The target is a DUF2384 domain-containing protein from Bacillota.

Target sequence: MNNEELKHKIHSMASSTLTEEIYISPVGLLMKIGVLSAKDYEDWRCGRVPYLEKVCKANLRKLSFIMKELRAYALENQLKPSWTAYNRWGVKGKKIPLRFSKSGDALIEKAYATHYVANTANNVR

Starting nanobody, numbered sequentially rather than by an antibody scheme: EVQLVESGGGVVQPGRSLRLSCAASGFTLSYYFMHWVRQAPGKGLEWIGNIKSGSNIDYNPSLKSLVTISRDDSTNTLYLQMNSLRAEDTAIYYCARNRRPIFGDSPDPPAYWGKGTLVTVSS

Predicted starting complex, target first:
């Protein structure tokens, strides 16, 4: 899939998500476009893999492109960024934050954890 | 629109088993935290458990030996298996969905509820 086809798919899936939900999550988008399987998401949420990008079916350059295009979509559609925690499932007591990226870079980590919220459920587009 | 429809309730003898179903429509079941909750006559709500994924299911510790939660993603249906039923298990049983999907940890009480299905364990 070339970048133009991928861009179209990202925008289509983002628009479709907002018909059902009030926000778009980068992780949820990765699942909807086929880059992340439900099994691998579960493995990551349960702490069975060290970082999310390790189980994504795309190289880091393509993941960066997807994240950039989602951010562009969010701006075009006046969605508000909202940070959300992602902690390990199945752990009692102390919260254990999960890692998204290979590098652990704070900006990349924040980008993956940023949801894009519609100002109203009916005002997307 | 989000809809949850429980079924499988009825009158059952003590010691028997019963499986309840929750048919979901208007959303993809596997993208949300789903719960089973019950309310015995004259009592408050008692949480039974939730399912985040096929391998990540949490139970009320007092009920864990009696119940099993599962789901079938192909039919968008949630299940509650109850075993060794006793009179104290007589209740209206509800399935419920959080407002937000499983992407992120935002605290979120159940926001969408089914109408419930009555289970009566007689004697």
């Amino acid at each position: 899939m070339n970048n133009e086809e991928l861009k179209h798919k990202i925008h289509s899936m983002a628009s479709s998500t907002l018909t059902e939900e009030i926000y778009i999550s980068p992780v949820g988008l990765l699942m909807k476009i086929g880059v992340l399987s439900a099994k691998d998401y579960e493995d990551w949420r349960c702490g069975r893999v060290p970082y999310l990008e390790k189980v994504c079916k795309a190289n880091l350059r393509k993941l960066s492109f997807i994240m950039k295009e989602l951010r562009a979509y969010a701006l075009e559609n006046q969605l508000k960024p909202s940070w959300t925690a992602y902690n390990r499932w199945g752990v009692k007591g102390k919260k254990i934050p999960l890692r998204f990226s290979k590098s652990g870079d704070a900006l990349i980590e924040k980008a993956y954890a940023t949801h894009y919220v519609a100002n109203t459920a009916n005002n997307v587009r | 629109e989000v809809q949850l429809v429980e079924s499988g309730g009825g009158v059952v003898q003590p010691g028997r088993s019963l499986r309840l179903s929750c048919a979901a429509s208007g959303f993809t079941l596997s993208y949300y935290f789903m719960h089973w909750v019950r309310q015995a006559p004259g009592k408050g709500l008692e949480w039974i458990g939730n399912i985040k994924s096929g391998s990540n299911i949490d139970y009320n510790p007092s009920l864990k030996s009696l119940v099993t939660i599962s789901r079938d993603d192909s039919t968008n249906t949630l299940y509650l298996q109850m075993n060794s039923l006793r009179a104290e298990d007589t209740a209206i049983y509800y399935c419920a969905r959080n407002r937000r999907p499983i992407f992120g940890d935002s605290p979120d009480p159940p926001a969408y509820w089914g109408k419930g299905t009555l289970v009566t364990v007689s004697s």

All structures and outcomes here are computed predictions, and none comes from an experiment.

## Positions 56 and 105

Q: What happens when the binder gains aromatic rings in CDR2 and CDR3 through Asn56→Tyr/Asp105→Trp?

A: The pair is predicted to destabilize the complex greatly, leaving no reliable pose. Asn56 rests on target Trp89, while Asp105 forms a salt bridge with target Arg45 and hydrogen bonds with Ala85 and Asn87. Tryptophan cannot supply that charge, a likely cause, although neither replacement is tested alone.

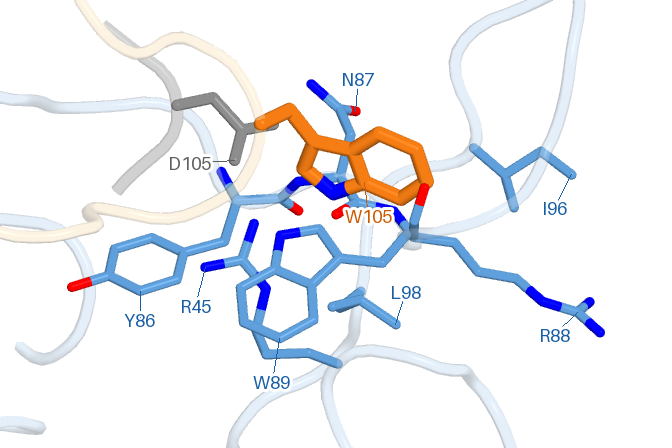
Asp105→Trp laid onto the earlier pose near target Arg45, Tyr86 and Asn87, with the old side chain gray, the new one orange and target residues blue. The close-ups each come from a single predicted structure, whose polar contacts are dashed; the text counts only contacts that most of the models share.

## Valine at 104

Q: How does Gly104→Val in CDR3 fare?

A: Predicted affinity decreases sharply, and no dependable pose emerges. The glycine lies close to target Tyr41, Arg45, Tyr86 and His115 while hardly touching them. A branched side chain probably crowds this spot or distorts the loop.

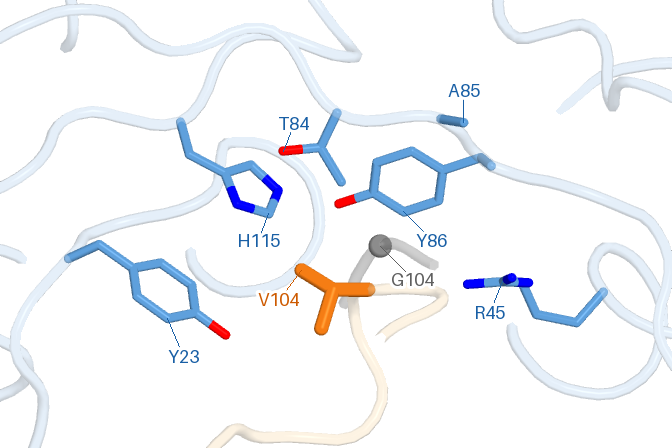
Gly104→Val among target Arg45, Tyr86 and His115.

## The CDR2 serines

Q: What does Ser53→Tyr/Ser55→Gln do?

A: It is predicted to weaken binding severely. Both serines hydrogen-bond to target Glu42, and Ser55 also reaches Arg48. Longer side chains may overshoot those partners, but the variant's placement is too uncertain to tell.

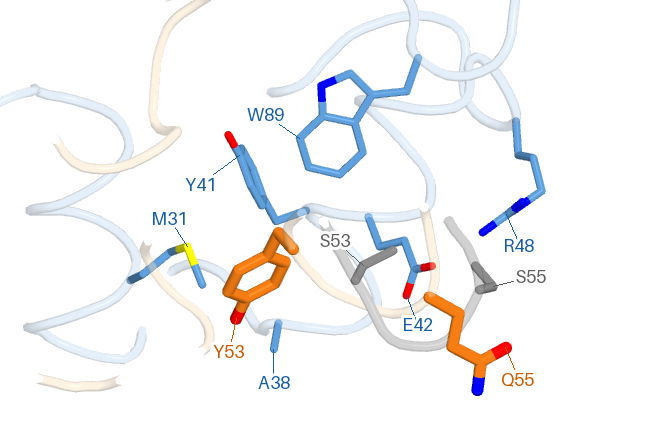
Ser53→Tyr/Ser55→Gln beside target Glu42 and Arg48.

## Positions 31 and 56

Q: Suppose CDR1 loses a ring and CDR2 gains one, with Tyr31→Asp/Asn56→Phe?

A: This variant is predicted to diminish binding. Asp31 gives up the tyrosine's light touch on target Met31 and Lys32. Phe56 keeps the contact with target Trp89 and adds Cys46 and Gly90, but binder Ile102 loses its own contact with Trp89. Either replacement could be responsible.

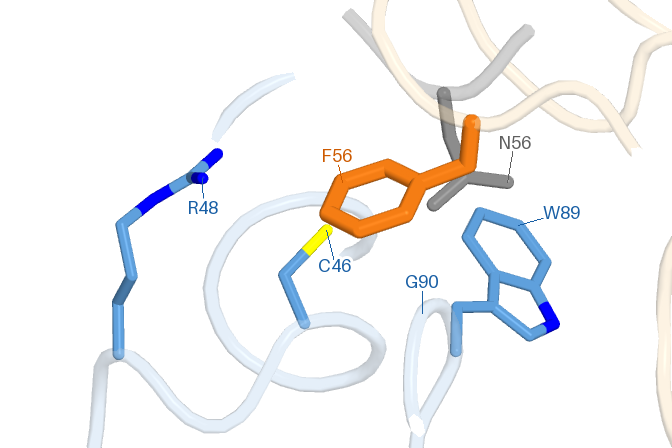
Asn56→Phe near target Cys46, Trp89 and Gly90.

## Positions 103 and 106

Q: What follows from Phe103→Leu/Ser106→Asp in CDR3?

A: A large decrease in predicted affinity follows, with no trustworthy pose. Phe103 lies against Gly28, Met31 and Tyr41 in the target's helices, whereas Ser106 only grazes target Thr84. Leucine may fill the ring's space poorly, or the new charge may be unwelcome.

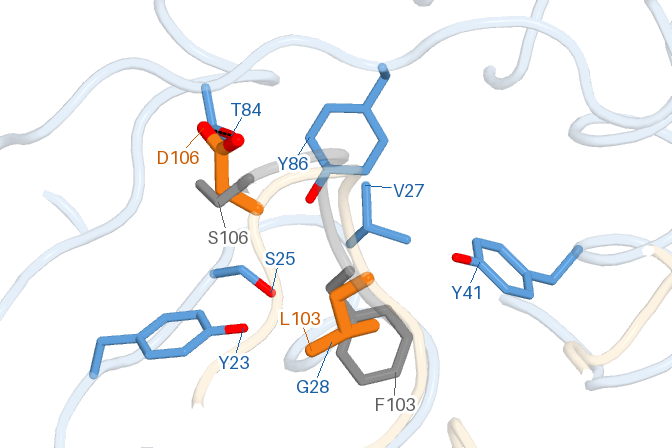
Phe103→Leu/Ser106→Asp with target Gly28, Tyr41 and Thr84.

## A replacement in each CDR

Q: What about Tyr32→Phe/Ser55→Ile/Phe103→Met?

A: Together they are predicted to destabilize the complex severely, and the binder cannot be placed with confidence. Gone are the hydroxyls that bond Tyr32 to target Glu21 and Ser55 to target Glu42 and Arg48, along with the ring at 103. Their separate costs are unknown.

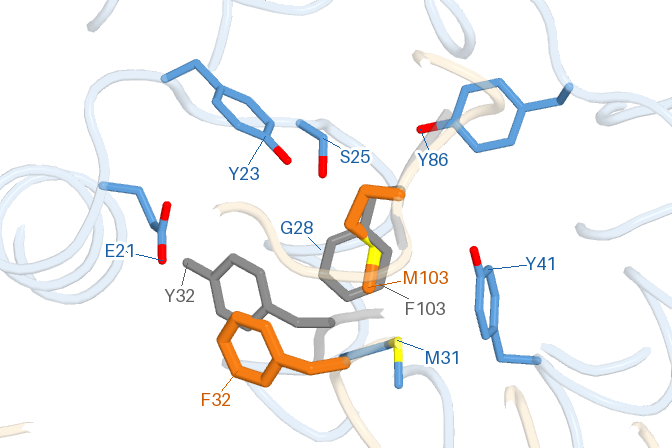
Tyr32→Phe/Phe103→Met near target Glu21, Met31 and Tyr41.

## Positions 100 and 101

Q: How does CDR3 respond to Arg100→Tyr/Pro101→Leu?

A: Binding is predicted to weaken greatly, with no credible pose. Both original residues lean on target Tyr23. Proline also restricts the backbone, so its removal may loosen the loop, though the arginine could matter as much.

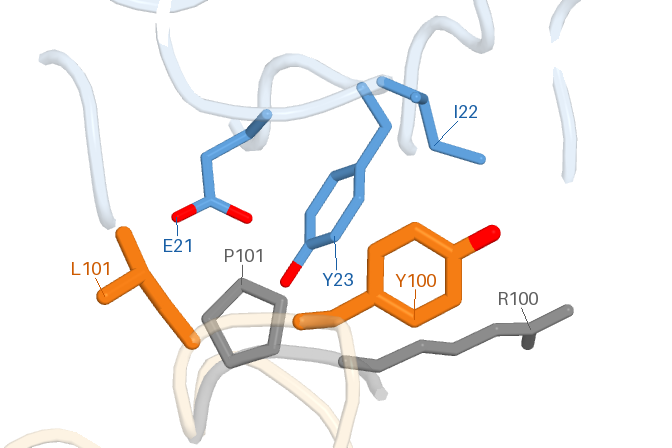
Arg100→Tyr/Pro101→Leu beside target Glu21, Ile22 and Tyr23.

## Tyrosine at 106

Q: What does a larger CDR3 side chain, Ser106→Tyr, bring?

A: It is predicted to boost binding greatly, and this variant becomes the incumbent, the design that subsequent replacements build on. Where serine merely brushes target Thr84, tyrosine packs against Tyr23, Thr84 and His115 and hydrogen-bonds to His115. Binder Phe103 also gains a backbone hydrogen bond to target Tyr23. The ring apparently covers surface that serine cannot reach.

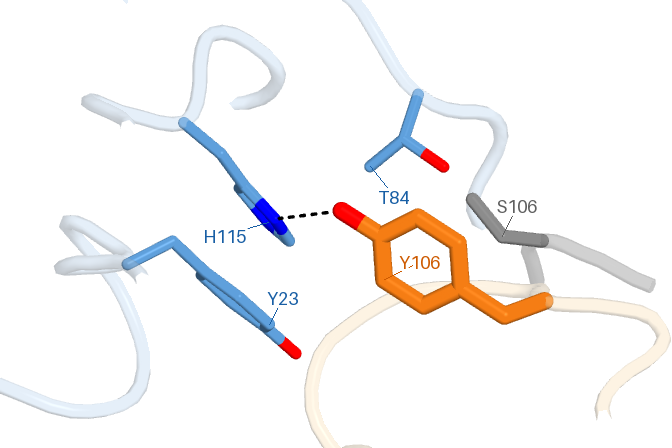
Ser106→Tyr among target Tyr23, Thr84 and His115.

## Phenylalanine at 104

Q: And what of a ring nearby, Gly104→Phe?

A: Against the incumbent, predicted affinity decreases steeply, and the pose becomes unreliable. Gly104 now makes a backbone hydrogen bond to target Tyr86. Such a close approach seems to leave no room for phenylalanine, just as for valine.

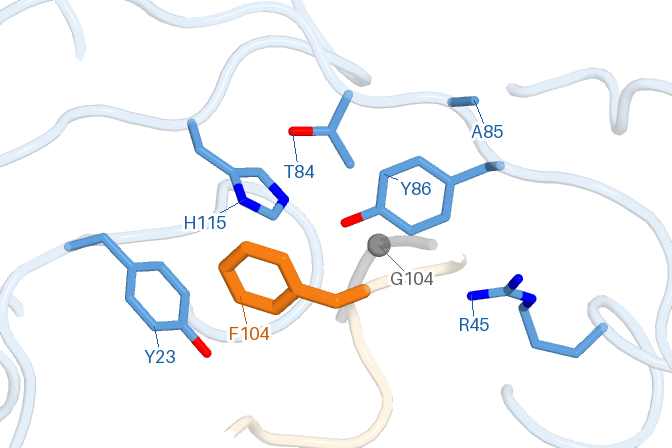
Gly104→Phe with target Arg45, Tyr86 and His115.

## Positions 56 and 108

Q: What comes of Asn56→Thr/Asp108→Ser, in CDR2 and CDR3?

A: The pair is predicted to stabilize the complex, and both are carried forward. Instead of resting on target Trp89, residue 56 now hydrogen-bonds to target Glu42 and Arg48. Its neighbors adjust: Ser53 turns to target Ala38, the Gly54 backbone bonds to Glu42, and Ser55 loses its side-chain bonds. Residue 108 has no lasting target contact in either form, so threonine is the likelier contributor, though it is not isolated.

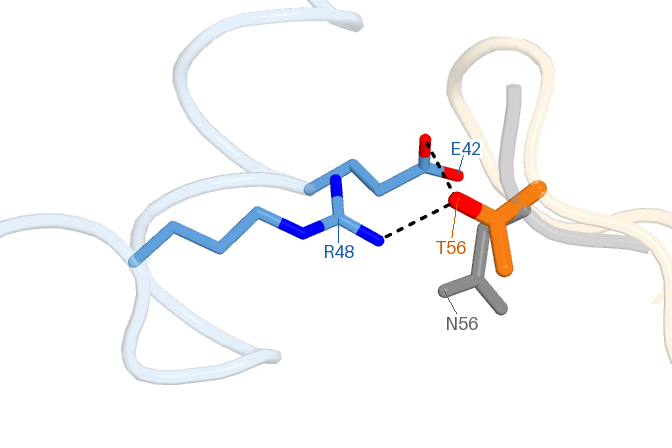
Asn56→Thr beside target Glu42 and Arg48, with the old binder laid onto the new pose.

## Glycine at 53

Q: What if CDR2 loses a side chain through Ser53→Gly?

A: Predicted affinity is essentially unchanged, so the incumbent stays. Contact with target Ala38 disappears, as does the bond from Thr56 to target Arg48. Meanwhile Ser55 regains its bond to target Glu42, and Thr56 settles against target Cys46 and Trp89. These and other shifts appear to cancel.

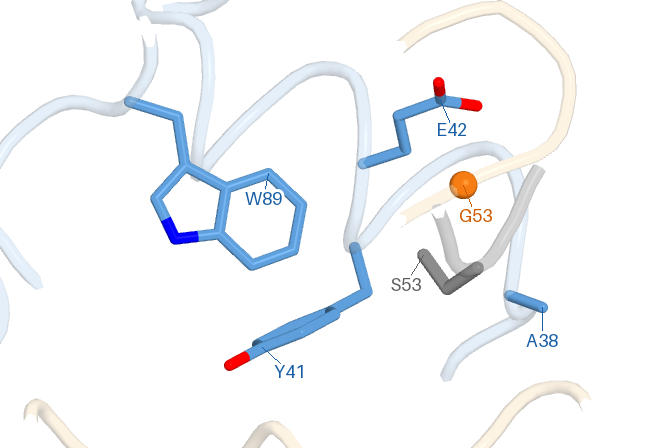
Ser53→Gly near target Ala38 and Glu42.

## Positions 56, 106 and 110

Q: How does Thr56→Asn/Tyr106→Ser/Pro110→Ile compare with the incumbent?

A: It is predicted to diminish binding greatly. Asn56 returns to target Trp89, abandoning Glu42 and Arg48, and Ser106 retains only a faint touch on target Thr84. CDR3 residue 110 makes no steady contact either way, so the two reversions probably explain the loss.

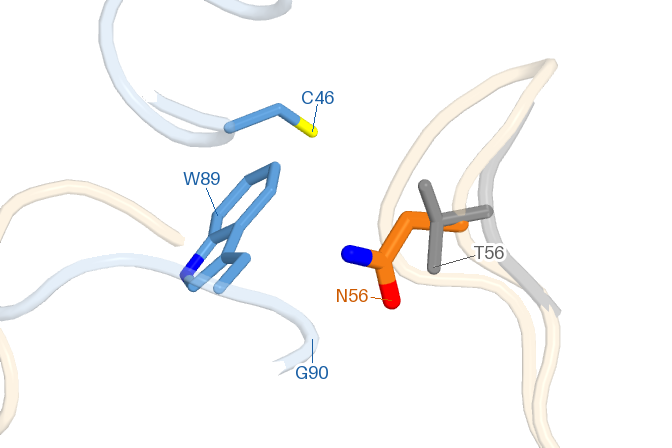
Thr56→Asn near target Cys46, Trp89 and Gly90, with the old binder laid onto the new pose.

## Positions 53, 54 and 109

Q: What does Ser53→Gly/Gly54→Ser/Pro109→Val do across CDR2 and CDR3?

A: It is predicted to strengthen binding, and all three replacements enter the incumbent. Residue 54 keeps its backbone bond to target Glu42, Ser55 regains its side-chain bond there, and Thr56 loses target Arg48. Residue 109 forms no persistent contact. Since Ser53→Gly alone is neutral, the gain presumably needs at least one of the others, but the contacts do not explain it.

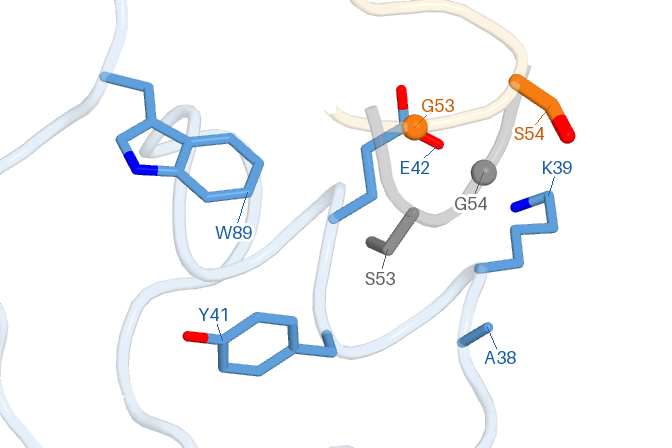
Ser53→Gly/Gly54→Ser beside target Ala38, Lys39 and Glu42.

## Positions 33, 102 and 103

Q: Suppose the hydrophobic residues of CDR1 and CDR3 change, with Phe33→Ile/Ile102→Phe/Phe103→Pro?

A: The combination is predicted to destabilize the complex greatly, yielding no convincing pose. In the incumbent, Phe33 touches target Trp89, the Ile102 backbone bonds to target Tyr41 and Arg45, and the Phe103 backbone bonds to target Tyr23. Proline removes both an aromatic ring and a backbone NH, a plausible cause among several.

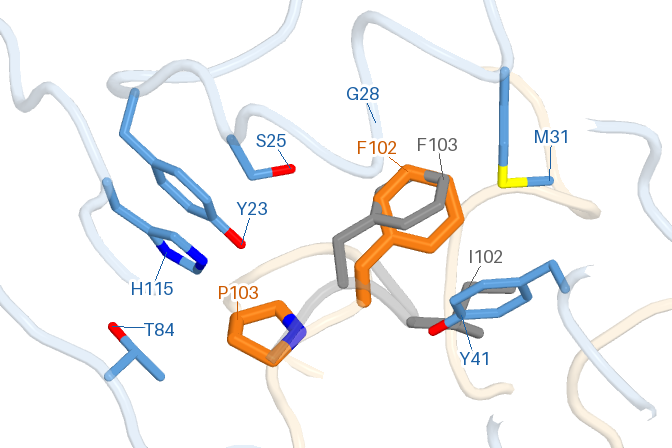
Ile102→Phe/Phe103→Pro with target Tyr23, Met31 and Tyr41.

## Positions 54 and 104

Q: What is the effect of adding a methyl group at each of two sites, Ser54→Thr/Gly104→Ala?

A: Predicted affinity decreases sharply. Thr54 preserves the backbone bond to target Glu42, but Ala104 loses the one to target Tyr86. Binder Phe103 switches its backbone bond from target Tyr23 to Tyr86 and leaves Val27. Given the valine and phenylalanine results, even alanine is probably too large at 104.

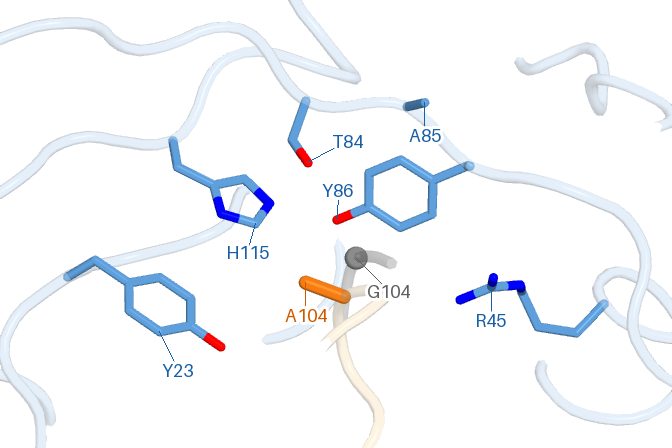
Gly104→Ala among target Tyr23, Arg45 and Tyr86.

## Positions 52 and 53

Q: How does Lys52→Glu/Gly53→Ser in CDR2 turn out?

A: It is predicted to weaken binding greatly. Glu52 still lies against target Trp89 but brings a negative charge near target Glu42. Ser53 bonds to Glu42, while binder Ser54 loses its backbone bond there. Serine and glycine at 53 fare alike in the earlier comparison, which points to charge repulsion as the likelier cause.

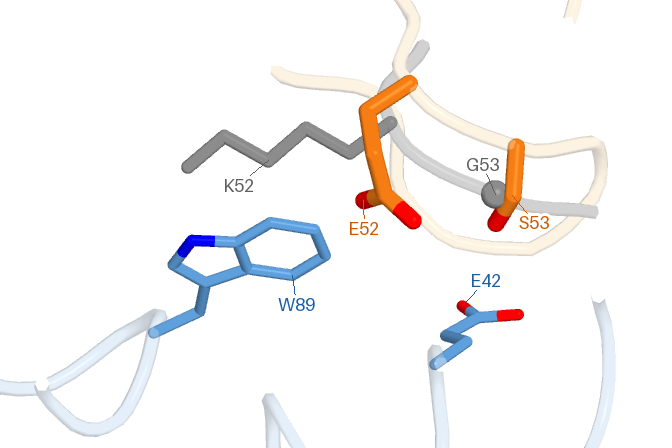
Lys52→Glu/Gly53→Ser beside target Glu42 and Trp89.

## Phenylalanine at 31

Q: What happens when CDR1 loses a hydroxyl through Tyr31→Phe?

A: Predicted binding holds about steady, and the incumbent keeps its tyrosine. Either ring rests on target Met31 and Lys32, suggesting that the hydroxyl adds little.

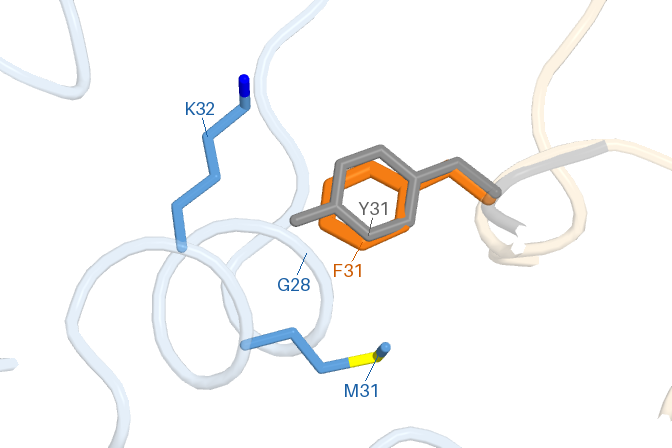
Tyr31→Phe near target Gly28, Met31 and Lys32.

## What this target wants

The best design carries Ser53→Gly/Gly54→Ser/Asn56→Thr/Ser106→Tyr/Asp108→Ser/Pro109→Val. It is predicted to bind far more strongly than the starting nanobody, with a confidently modelled interface.

Final sequence: EVQLVESGGGVVQPGRSLRLSCAASGFTLSYYFMHWVRQAPGKGLEWIGNIKGSSTIDYNPSLKSLVTISRDDSTNTLYLQMNSLRAEDTAIYYCARNRRPIFGDYPSVPAYWGKGTLVTVSS

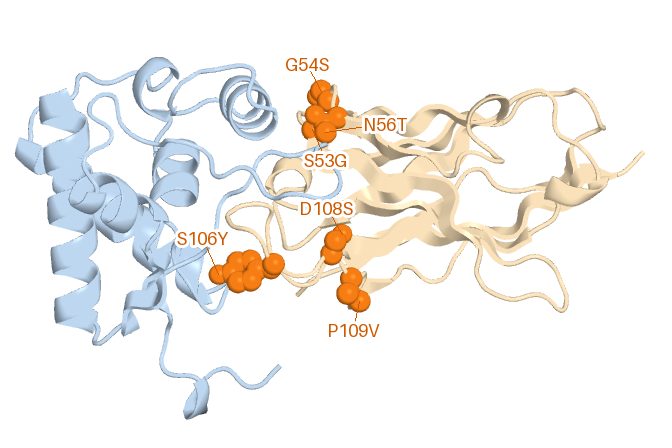
The final complex, with the target pale blue, the binder pale orange and side chains that differ from the start as orange spheres.

The predictions favor an interface centered on CDR3. Binder Arg100 and Pro101 rest on target Tyr23, hydrophobic Ile102 and aromatic Phe103 meet the target's helices around Tyr41, and acidic Asp105 pairs with target Arg45. These residues are replaced only in combinations, so their individual importance is inferred. The clearest preferences are glycine at 104, where the backbone approaches target Tyr86, and tyrosine at 106, against target Tyr23, Thr84 and His115.

In CDR2, the predictions favor small polar residues at 54 to 56, offering backbone and hydroxyl hydrogen bonds to target Glu42, with Lys52 against target Trp89. In CDR1, either tyrosine or phenylalanine serves at 31, while Tyr32 bonds to target Glu21 and Phe33 meets target Trp89.

They disfavor a side chain at 104 and, less certainly, a negative charge at 52, bulky residues at 53 and 55, and loss of the ring at 103 or the carboxylate at 105.